Substitutions in a nanobody against a Cytophagaceae tetratricopeptide repeat protein

The target was a tetratricopeptide repeat protein from Cytophagaceae: MNRREIILSEIKENPQNPFNYYLLAVEERSSGSITSSIEILYELKLNFPDYHPTYYTLAELLYQSDRNTEATSVAEEGIIKAKDLQLLKVSRELEQLILLND

The starting nanobody, numbered sequentially along its chain, was: QVQLVESGGGLVQAGDSLRLACAASGIDENILSLGWFRQAPGKEREYIARIHVIFNTPYYADSVKGRYTISRDNAKNTAYLQMNSLKPEDTANYYCAASPNISPLKDASDYEYWGQGTQVTVSS

Structure prediction before any mutation:
Amino acid sequence: MNRREIILSEIKENPQNPFNYYLLAVEERSSGSITSSIEILYELKLNFPDYHPTYYTLAELLYQSDRNTEATSVAEEGIIKAKDLQLLKVSRELEQLILLND
Amino acid sequence: QVQLVESGGGLVQAGDSLRLACAASGIDENILSLGWFRQAPGKEREYIARIHVIFNTPYYADSVKGRYTISRDNAKNTAYLQMNSLKPEDTANYYCAASPNISPLKDASDYEYWGQGTQVTVSS
Repeated sequence: MNRREIILSEIKENPQNPFNYYLLAVEERSSGSITSSIEILYELKLNFPDYHPTYYTLAELLYQSDRNTEATSVAEEGIIKAKDLQLLKVSRELEQLILLND
Repeated sequence: QVQLVESGGGLVQAGDSLRLACAASGIDENILSLGWFRQAPGKEREYIARIHVIFNTPYYADSVKGRYTISRDNAKNTAYLQMNSLKPEDTANYYCAASPNISPLKDASDYEYWGQGTQVTVSS
């Protein structure tokens, strides 16, 4: 059973765990399916808005795909979420991501 | 083996509604998207809508946004296309399609499995 199949099986068993959807996005990215990875991360952001790893990874992938306005918007949303959750290191990392791609 | 069977087509008048169904069998865990396309006489297949199997998130082509609704019944392995405010230009053969990818985009080539189609005819 390949890695993608294992991740999909975990999603079926634990559909409320955002980590498994995040792993699927990472798997799609590593296999070259960039558009699929972005769409999974947008779905993850919609369905699990407090799952903070989504914001950095999605914004980073959007910057790498030359979708800069969209990437900055996602990162800014992530900054708000991180501050609301008292995750100040995460907030600073997202701010730095924006500055690196300015 | 994935098999898709469309139903619900017919002859209606402009302004009417129709609900198409796509019954899927043999769906394995690797099918992640179900979609609807249509083909009017003399034209290429046109993307209409799709829905993620794992997220249940619908997507629509601009030409039908606001008039059509795609949904799924997980228990029946059935996708539905509710078509409202039908116009003569909606006349086409409607096809259900399935893909192992989460991001099949708007091209028919992104879909591996197809139904035989159901005809929708909208008279003025």

Every structure and every gain, loss or tie described here was computed, not measured.

The first mutant combined E29Q in CDR1 with H52N in CDR2. Glu29 had grazed target Leu8, while His52 had hydrogen-bonded to target Glu39 and rested against it and Glu43. Under these substitutions, predicted binding was better, and the mutant became the running best. Gln29 lay against target Glu5, whereas Asn52 only brushed Glu43. Removing a negative charge beside a target glutamate may have helped, though neither substitution was tested alone.

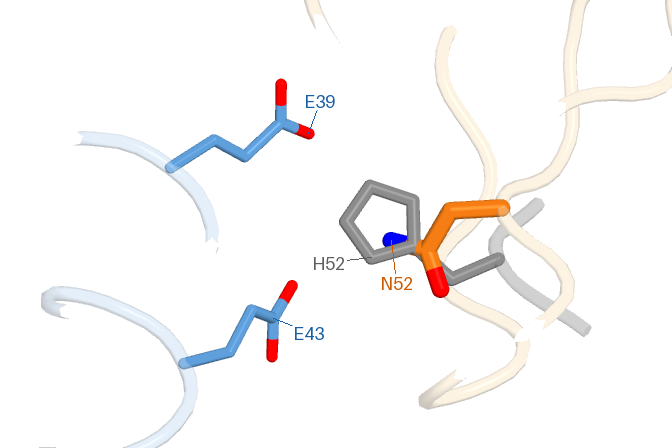
H52N beside target Glu39 and Glu43, with the old side chain gray, the new one orange and target residues blue. Throughout, dashed lines are the polar contacts of just the one model drawn; the text follows the consensus of the predictions, so the two can differ.

N101H and S103G both fell in CDR3, where Asn101 had no steady partner and Ser103 skimmed target Thr35, Ser36 and Glu39. On assessment, this binder was predicted to outperform the running best, and both substitutions were kept. His101 hydrogen-bonded to target Glu28, Gly103 made a backbone-to-backbone hydrogen bond with target Ser36, and binder Pro104 settled against target Thr35. Histidine probably supplied reach, while glycine may have let the loop approach the helix.

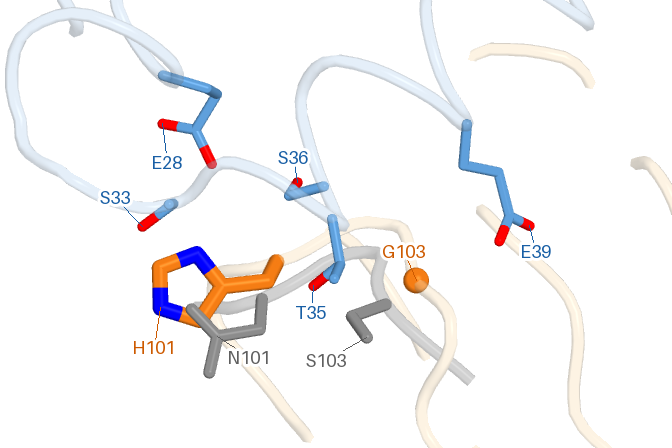
S103G and N101H with target Glu28, Ser33, Thr35, Ser36 and Glu39.

T57Y and H101L replaced the CDR2 threonine bonded to target Glu43 and the histidine bonded to target Glu28. Taken as a whole, the mutant was expected to bind less tightly than the running best. Tyr57 leaned on target Leu46, and Leu101 found no lasting contact. The new hydrophobic contact apparently did not repay the lost hydrogen bonds.

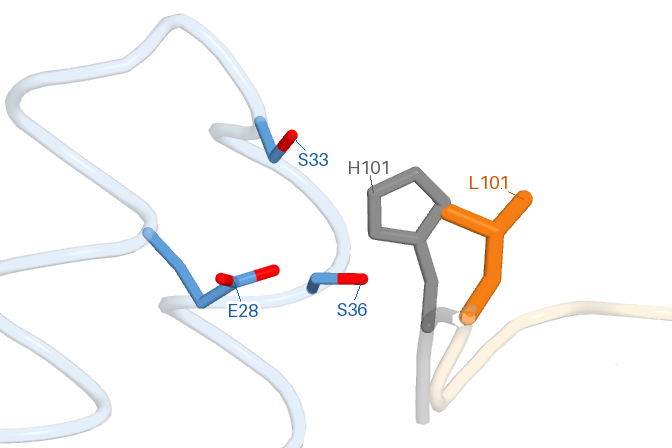
H101L with target Glu28, Ser33 and Ser36.

Next came I54L in CDR2 and I102L in CDR3. Ile54 had touched target Tyr21, and Ile102 target Glu39 and Ile40. In this mutant, modelled recognition was greatly improved, and it became the running best. Leu54 reached target Leu24 as well as Tyr21, and Leu102 added packing and a backbone hydrogen bond to target Ser36. Elsewhere, binder Asn30 and Asn52 gained hydrogen bonds to target Arg4 and Glu39, respectively, and binder Phe55 met target Phe48. Leucine branches farther from the backbone than isoleucine, which may have let one or both loops seat better.

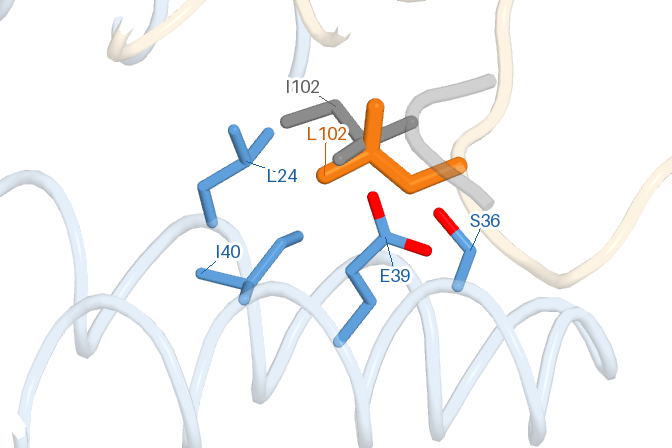
I102L with target Leu24, Ser36, Glu39 and Ile40.

N52K and Y59R put positive charges into CDR2, where Asn52 had hydrogen-bonded to target Glu39 and Glu43, and Tyr59 had bonded to and lain against Glu39. As I read the prediction, this was a loss for binding. Lys52 formed salt bridges with both glutamates, but Arg59 had no steady partner and binder Arg50 lost its bridge to Glu39. Complementary charge seemed a poor exchange for the existing polar network.

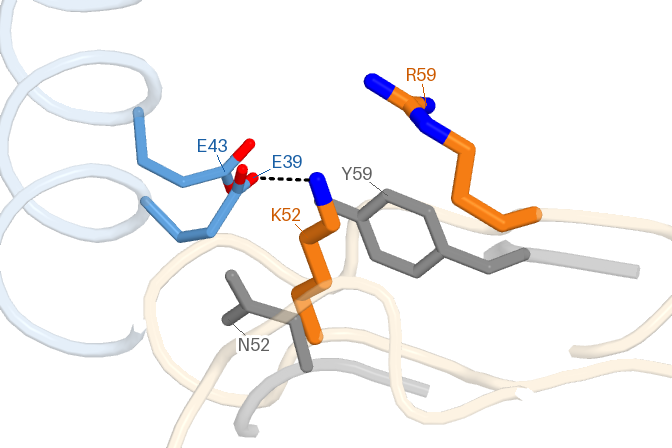
N52K and Y59R with target Glu39 and Glu43.

Q29V and F55L altered a glutamine that by then rested on target Leu8 and a CDR2 ring lying among target Tyr21, Glu43, Asn47 and Phe48. Against the target, the pair made for a far worse predicted binder. No reliable pose emerged, so contacts could not explain the result. Leucine may have filled the ring's site poorly, but Val29 could also have contributed.

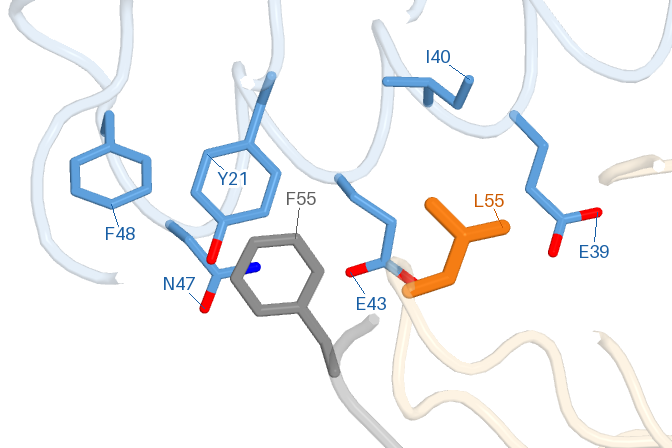
F55L laid onto the earlier design's pose, with target Tyr21, Glu43, Asn47 and Phe48.

F55R and H101Q changed the same ring together with His101, which in the running best hydrogen-bonded to target Glu28 and Ser33. Under these substitutions, computed binding was far worse. The nanobody could not be placed with confidence, so I could only suspect that arginine suited the partly aromatic site badly, or that glutamine failed to replace histidine's bonds.

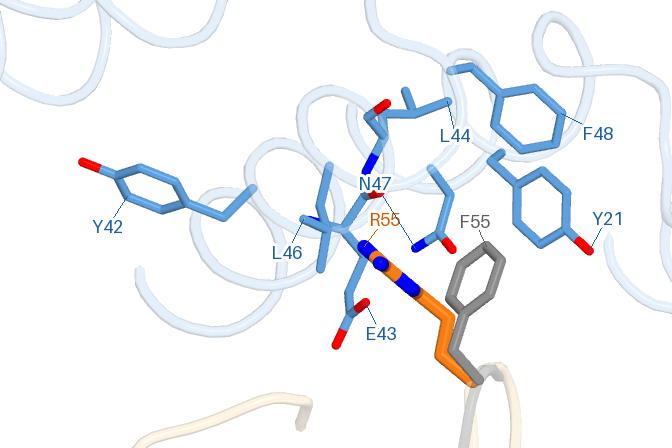
F55R laid onto the earlier design's pose, near target Tyr21, Glu43, Leu44, Asn47 and Phe48.

L54F and F55S moved the aromatic ring back a position, replacing the leucine against target Tyr21 and Leu24 and the phenylalanine beside target Tyr21 and Phe48. When assessed, the binder was predicted to underperform the running best by a wide margin. Its pose was uncertain. A ring at 54 presumably could not make up for one missing at 55.

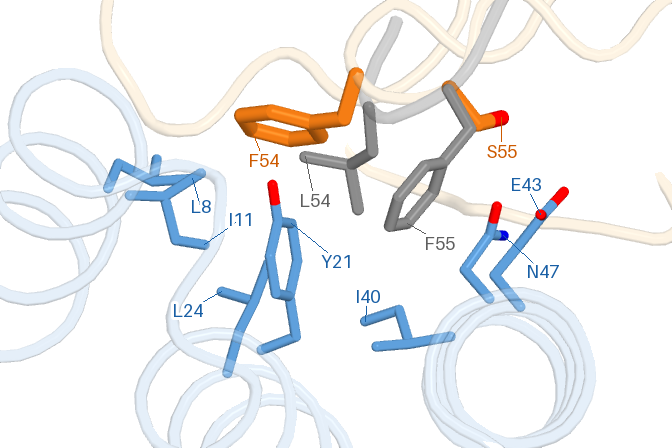
F55S and L54F laid onto the earlier design's pose, with target Leu8, Tyr21, Leu24, Glu43 and Asn47.

L32F and Y59Q changed a CDR1 leucine lightly touching target Arg4, Leu8, Leu24 and Glu28, and the tyrosine bonded to target Glu39. Taken together, they were expected to give weaker binding than the running best. The pose shifted, leaving Phe32 without a stable contact and Gln59 just grazing target Leu46, while binder Arg50 switched from target Glu39 to Glu43. Either extra bulk at 32 or loss of the tyrosine could have unseated the nanobody.

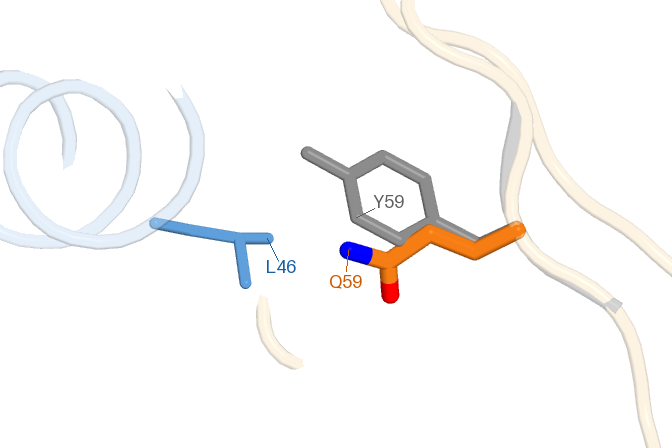
Y59Q near target Leu46, with the old binder laid onto the new pose.

G103N and P104M replaced the glycine, whose backbone by then bonded to target Glu39, and the proline resting on target Thr35. In this mutant, predicted recognition was poorer than in the running best. Asn103 took over the Thr35 contact and Met104 held nothing steadily, while binder Arg50, Asn52 and Tyr59 all lost their bonds to Glu39. Glycine and proline may have set a loop shape that supported that network.

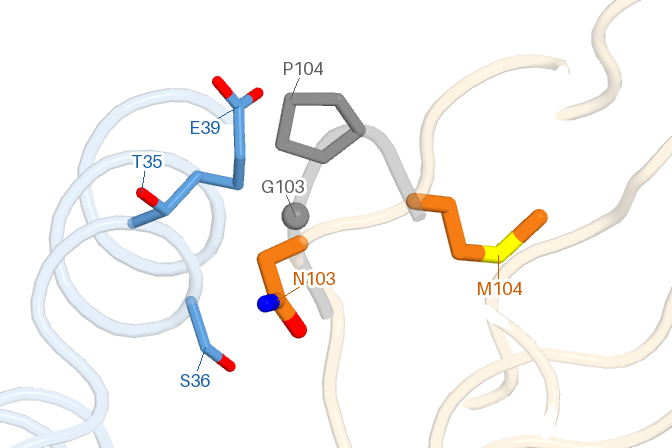
G103N and P104M with target Thr35, Ser36 and Glu39.

L54F and G103K enlarged both the leucine against target Tyr21 and Leu24 and the glycine beside target Glu39. To my eye, the calculation showed a large loss for binding. It gave no trustworthy pose to inspect, although a lysine might have crowded the place where the binder's backbone had approached the helix.

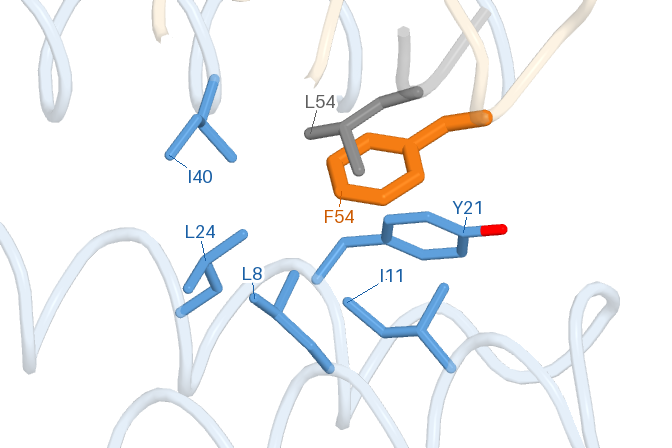
L54F with target Leu8, Ile11, Tyr21, Leu24 and Ile40.

P100W and L102I both lay in CDR3. Pro100 had made a backbone hydrogen bond to target Arg4, and Leu102 had nestled against target Ser36, Glu39 and Ile40. Against the target, they made for a much worse binder in the model. Both positions kept their backbone bonds, but Ile102 lost contact with Glu39, and binder Asn52, Leu54 and His101 lost their interactions with target Glu39, Leu24 and Glu28, respectively. Losing proline's rigidity or restoring isoleucine's branching may have disturbed the wider fit.

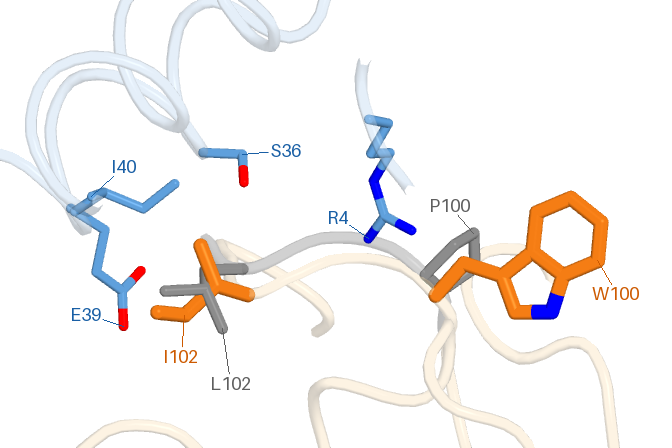
L102I and P100W with target Arg4, Ser36, Glu39 and Ile40.

Q29N and G103Y shortened the glutamine on target Leu8 and put a ring on the glycine bonded to target Glu39. Under this pair, predicted binding was far worse. Asn29 made only glancing contacts. Tyr103 lay against target Ser36 and Glu39, but the backbone bond was gone, as were binder Asn52's bonds to both target glutamates. The ring plausibly acted as a wedge.

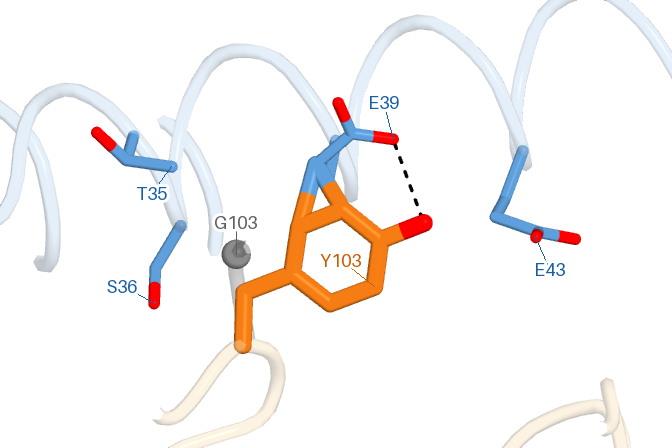
G103Y with target Thr35, Ser36, Glu39 and Glu43.

L54F and L102Y put aromatics in place of the leucine on target Tyr21 and Leu24 and the one on target Ser36, Glu39 and Ile40. Once assessed, the binder was predicted to perform about like the running best, which stayed in place. Phe54 additionally reached target Leu8 and Ile11, and Tyr102 added a hydrogen bond to target Glu43. However, binder Tyr59 and His101 lost their bonds to target Glu39 and Ser33, respectively, so gains and losses may have cancelled.

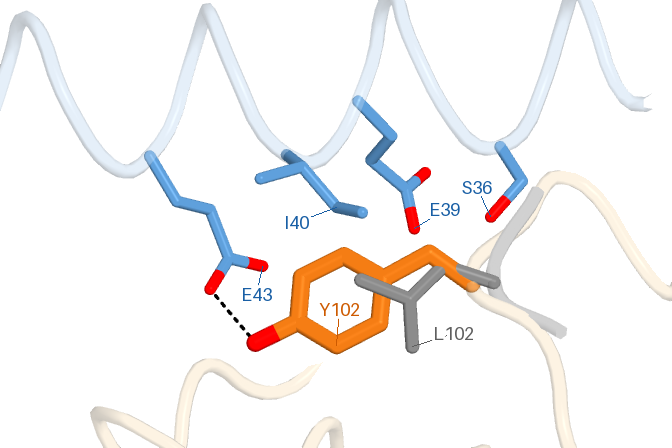
L102Y with target Ser36, Glu39, Ile40 and Glu43.

L54F was then paired with T57I, changing that same leucine and the threonine hydrogen-bonded to target Glu43. Taken as a whole, this mutant was expected to bind much less tightly than the running best. Phe54 made the same contacts as in the preceding mutant, while Ile57 touched Glu43 without bonding to it. Since Phe54 had been tolerated alongside Tyr102, I suspected the missing hydroxyl at 57, though Tyr102 might have masked a cost of Phe54.

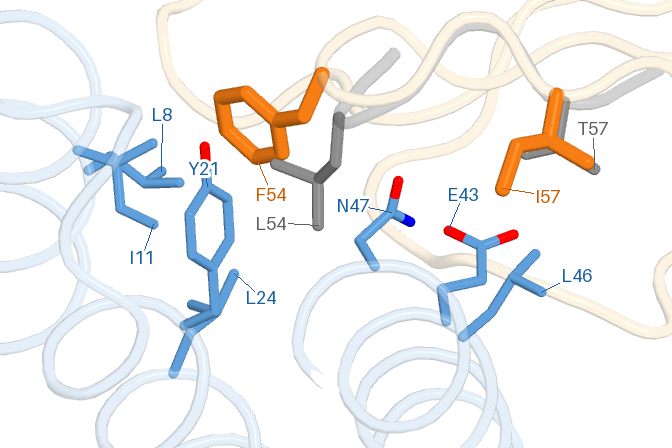
L54F and T57I with target Leu8, Ile11, Tyr21, Leu24 and Glu43.

F55Y and H101Y added a hydroxyl to the ring beside target Tyr21 and Phe48 and replaced the histidine bonded to target Glu28 and Ser33. In this mutant, computed recognition was far poorer than in the running best. There was no dependable pose to explain why. Even a hydroxyl may have been too much at 55, but Tyr101 could equally have been responsible.

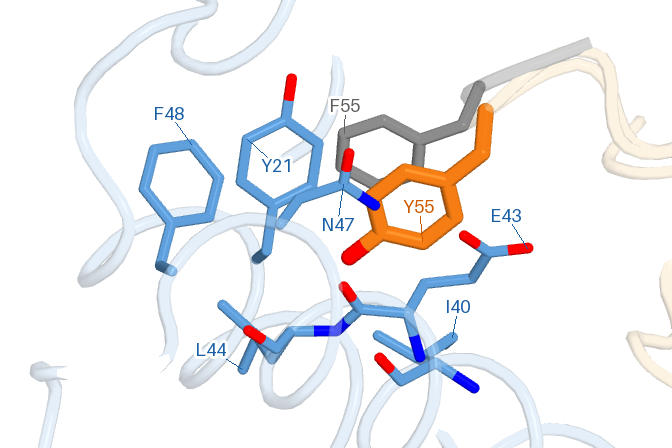
F55Y laid onto the earlier design's pose, with target Tyr21, Ile40, Glu43, Asn47 and Phe48.

Y59R and L102I changed the tyrosine bonded to target Glu39 and the leucine against target Ser36, Glu39 and Ile40. The way I saw it, this was a heavy predicted loss for binding. Arg59 formed a salt bridge with target Glu43, but binder Arg50 and Asn52 let go of Glu39. Ile102 kept its backbone bond to Ser36 without packing against it. Again, a new salt bridge seemed unable to compensate for a disrupted Glu39 network.

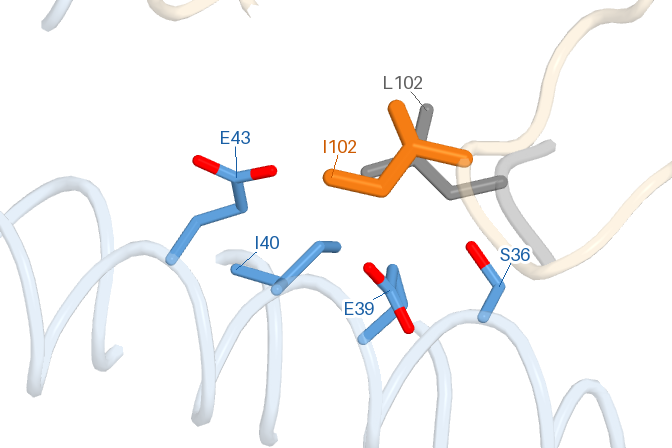
L102I with target Ser36, Glu39, Ile40 and Glu43.

H101S and G103L shrank the histidine bonded to target Glu28 and Ser33 and enlarged the glycine bonded to target Glu39. Against the target, they made for a far worse predicted binder. Ser101 only brushed Glu39, and Leu103 lay on target Glu39 and Glu43, while binder Arg50 and Asn52 lost their bonds to Glu39. Serine was probably too short for histidine's partners, and leucine may have intruded on the polar network.

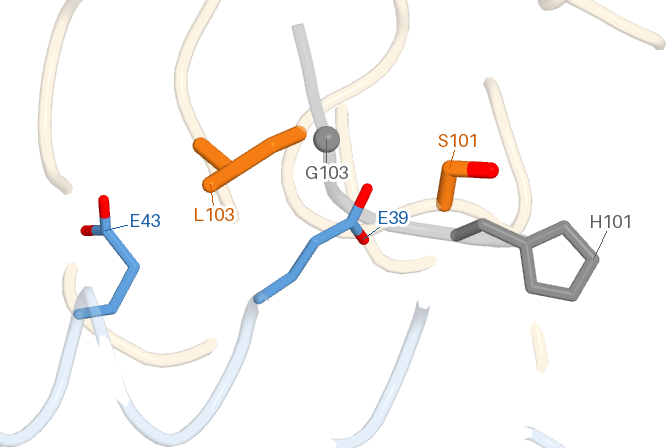
G103L and H101S near target Glu39 and Glu43, with the old binder laid onto the new pose.

The best design overall was the fourth mutant, carrying E29Q, H52N, I54L, N101H, I102L and S103G, with a confidently modelled interface and far better predicted binding than the start: QVQLVESGGGLVQAGDSLRLACAASGIDQNILSLGWFRQAPGKEREYIARINVLFNTPYYADSVKGRYTISRDNAKNTAYLQMNSLKPEDTANYYCAASPHLGPLKDASDYEYWGQGTQVTVSS

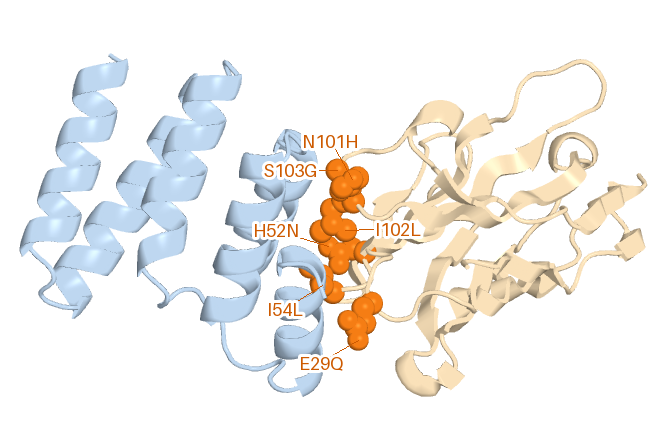
The whole final complex, with the target pale blue, the binder pale orange and side chains that differ from the start as orange spheres.

The predictions favored a binder that met target Glu39 and Glu43 with a well-placed polar network, supplied by Arg50, Asn52, Thr57, Tyr59 and the backbone of Gly103. Beside it they favored hydrophobic side chains of particular shapes: Leu54 on target Tyr21 and Leu24, Phe55 against target Tyr21, Asn47 and Phe48, and Leu102 on target Ser36, Glu39 and Ile40. Aromatics at 54 and 102 together were tolerated without gain. At the edges, the favored design had a neutral Gln29 on target Leu8, backbone bonds from Asn30 and Pro100 to target Arg4, His101 bonding to target Glu28 and Ser33, and Pro104 on target Thr35.

Because substitutions always came in pairs, these preferences remained inferences. With that caution, the predictions argued against replacing binder Phe55 or His101, adding a side chain at 103, returning to isoleucine at 102, putting bulkier hydrophobic residues at 57, or gaining salt bridges at 52 or 59 at the expense of the existing bonds to target Glu39.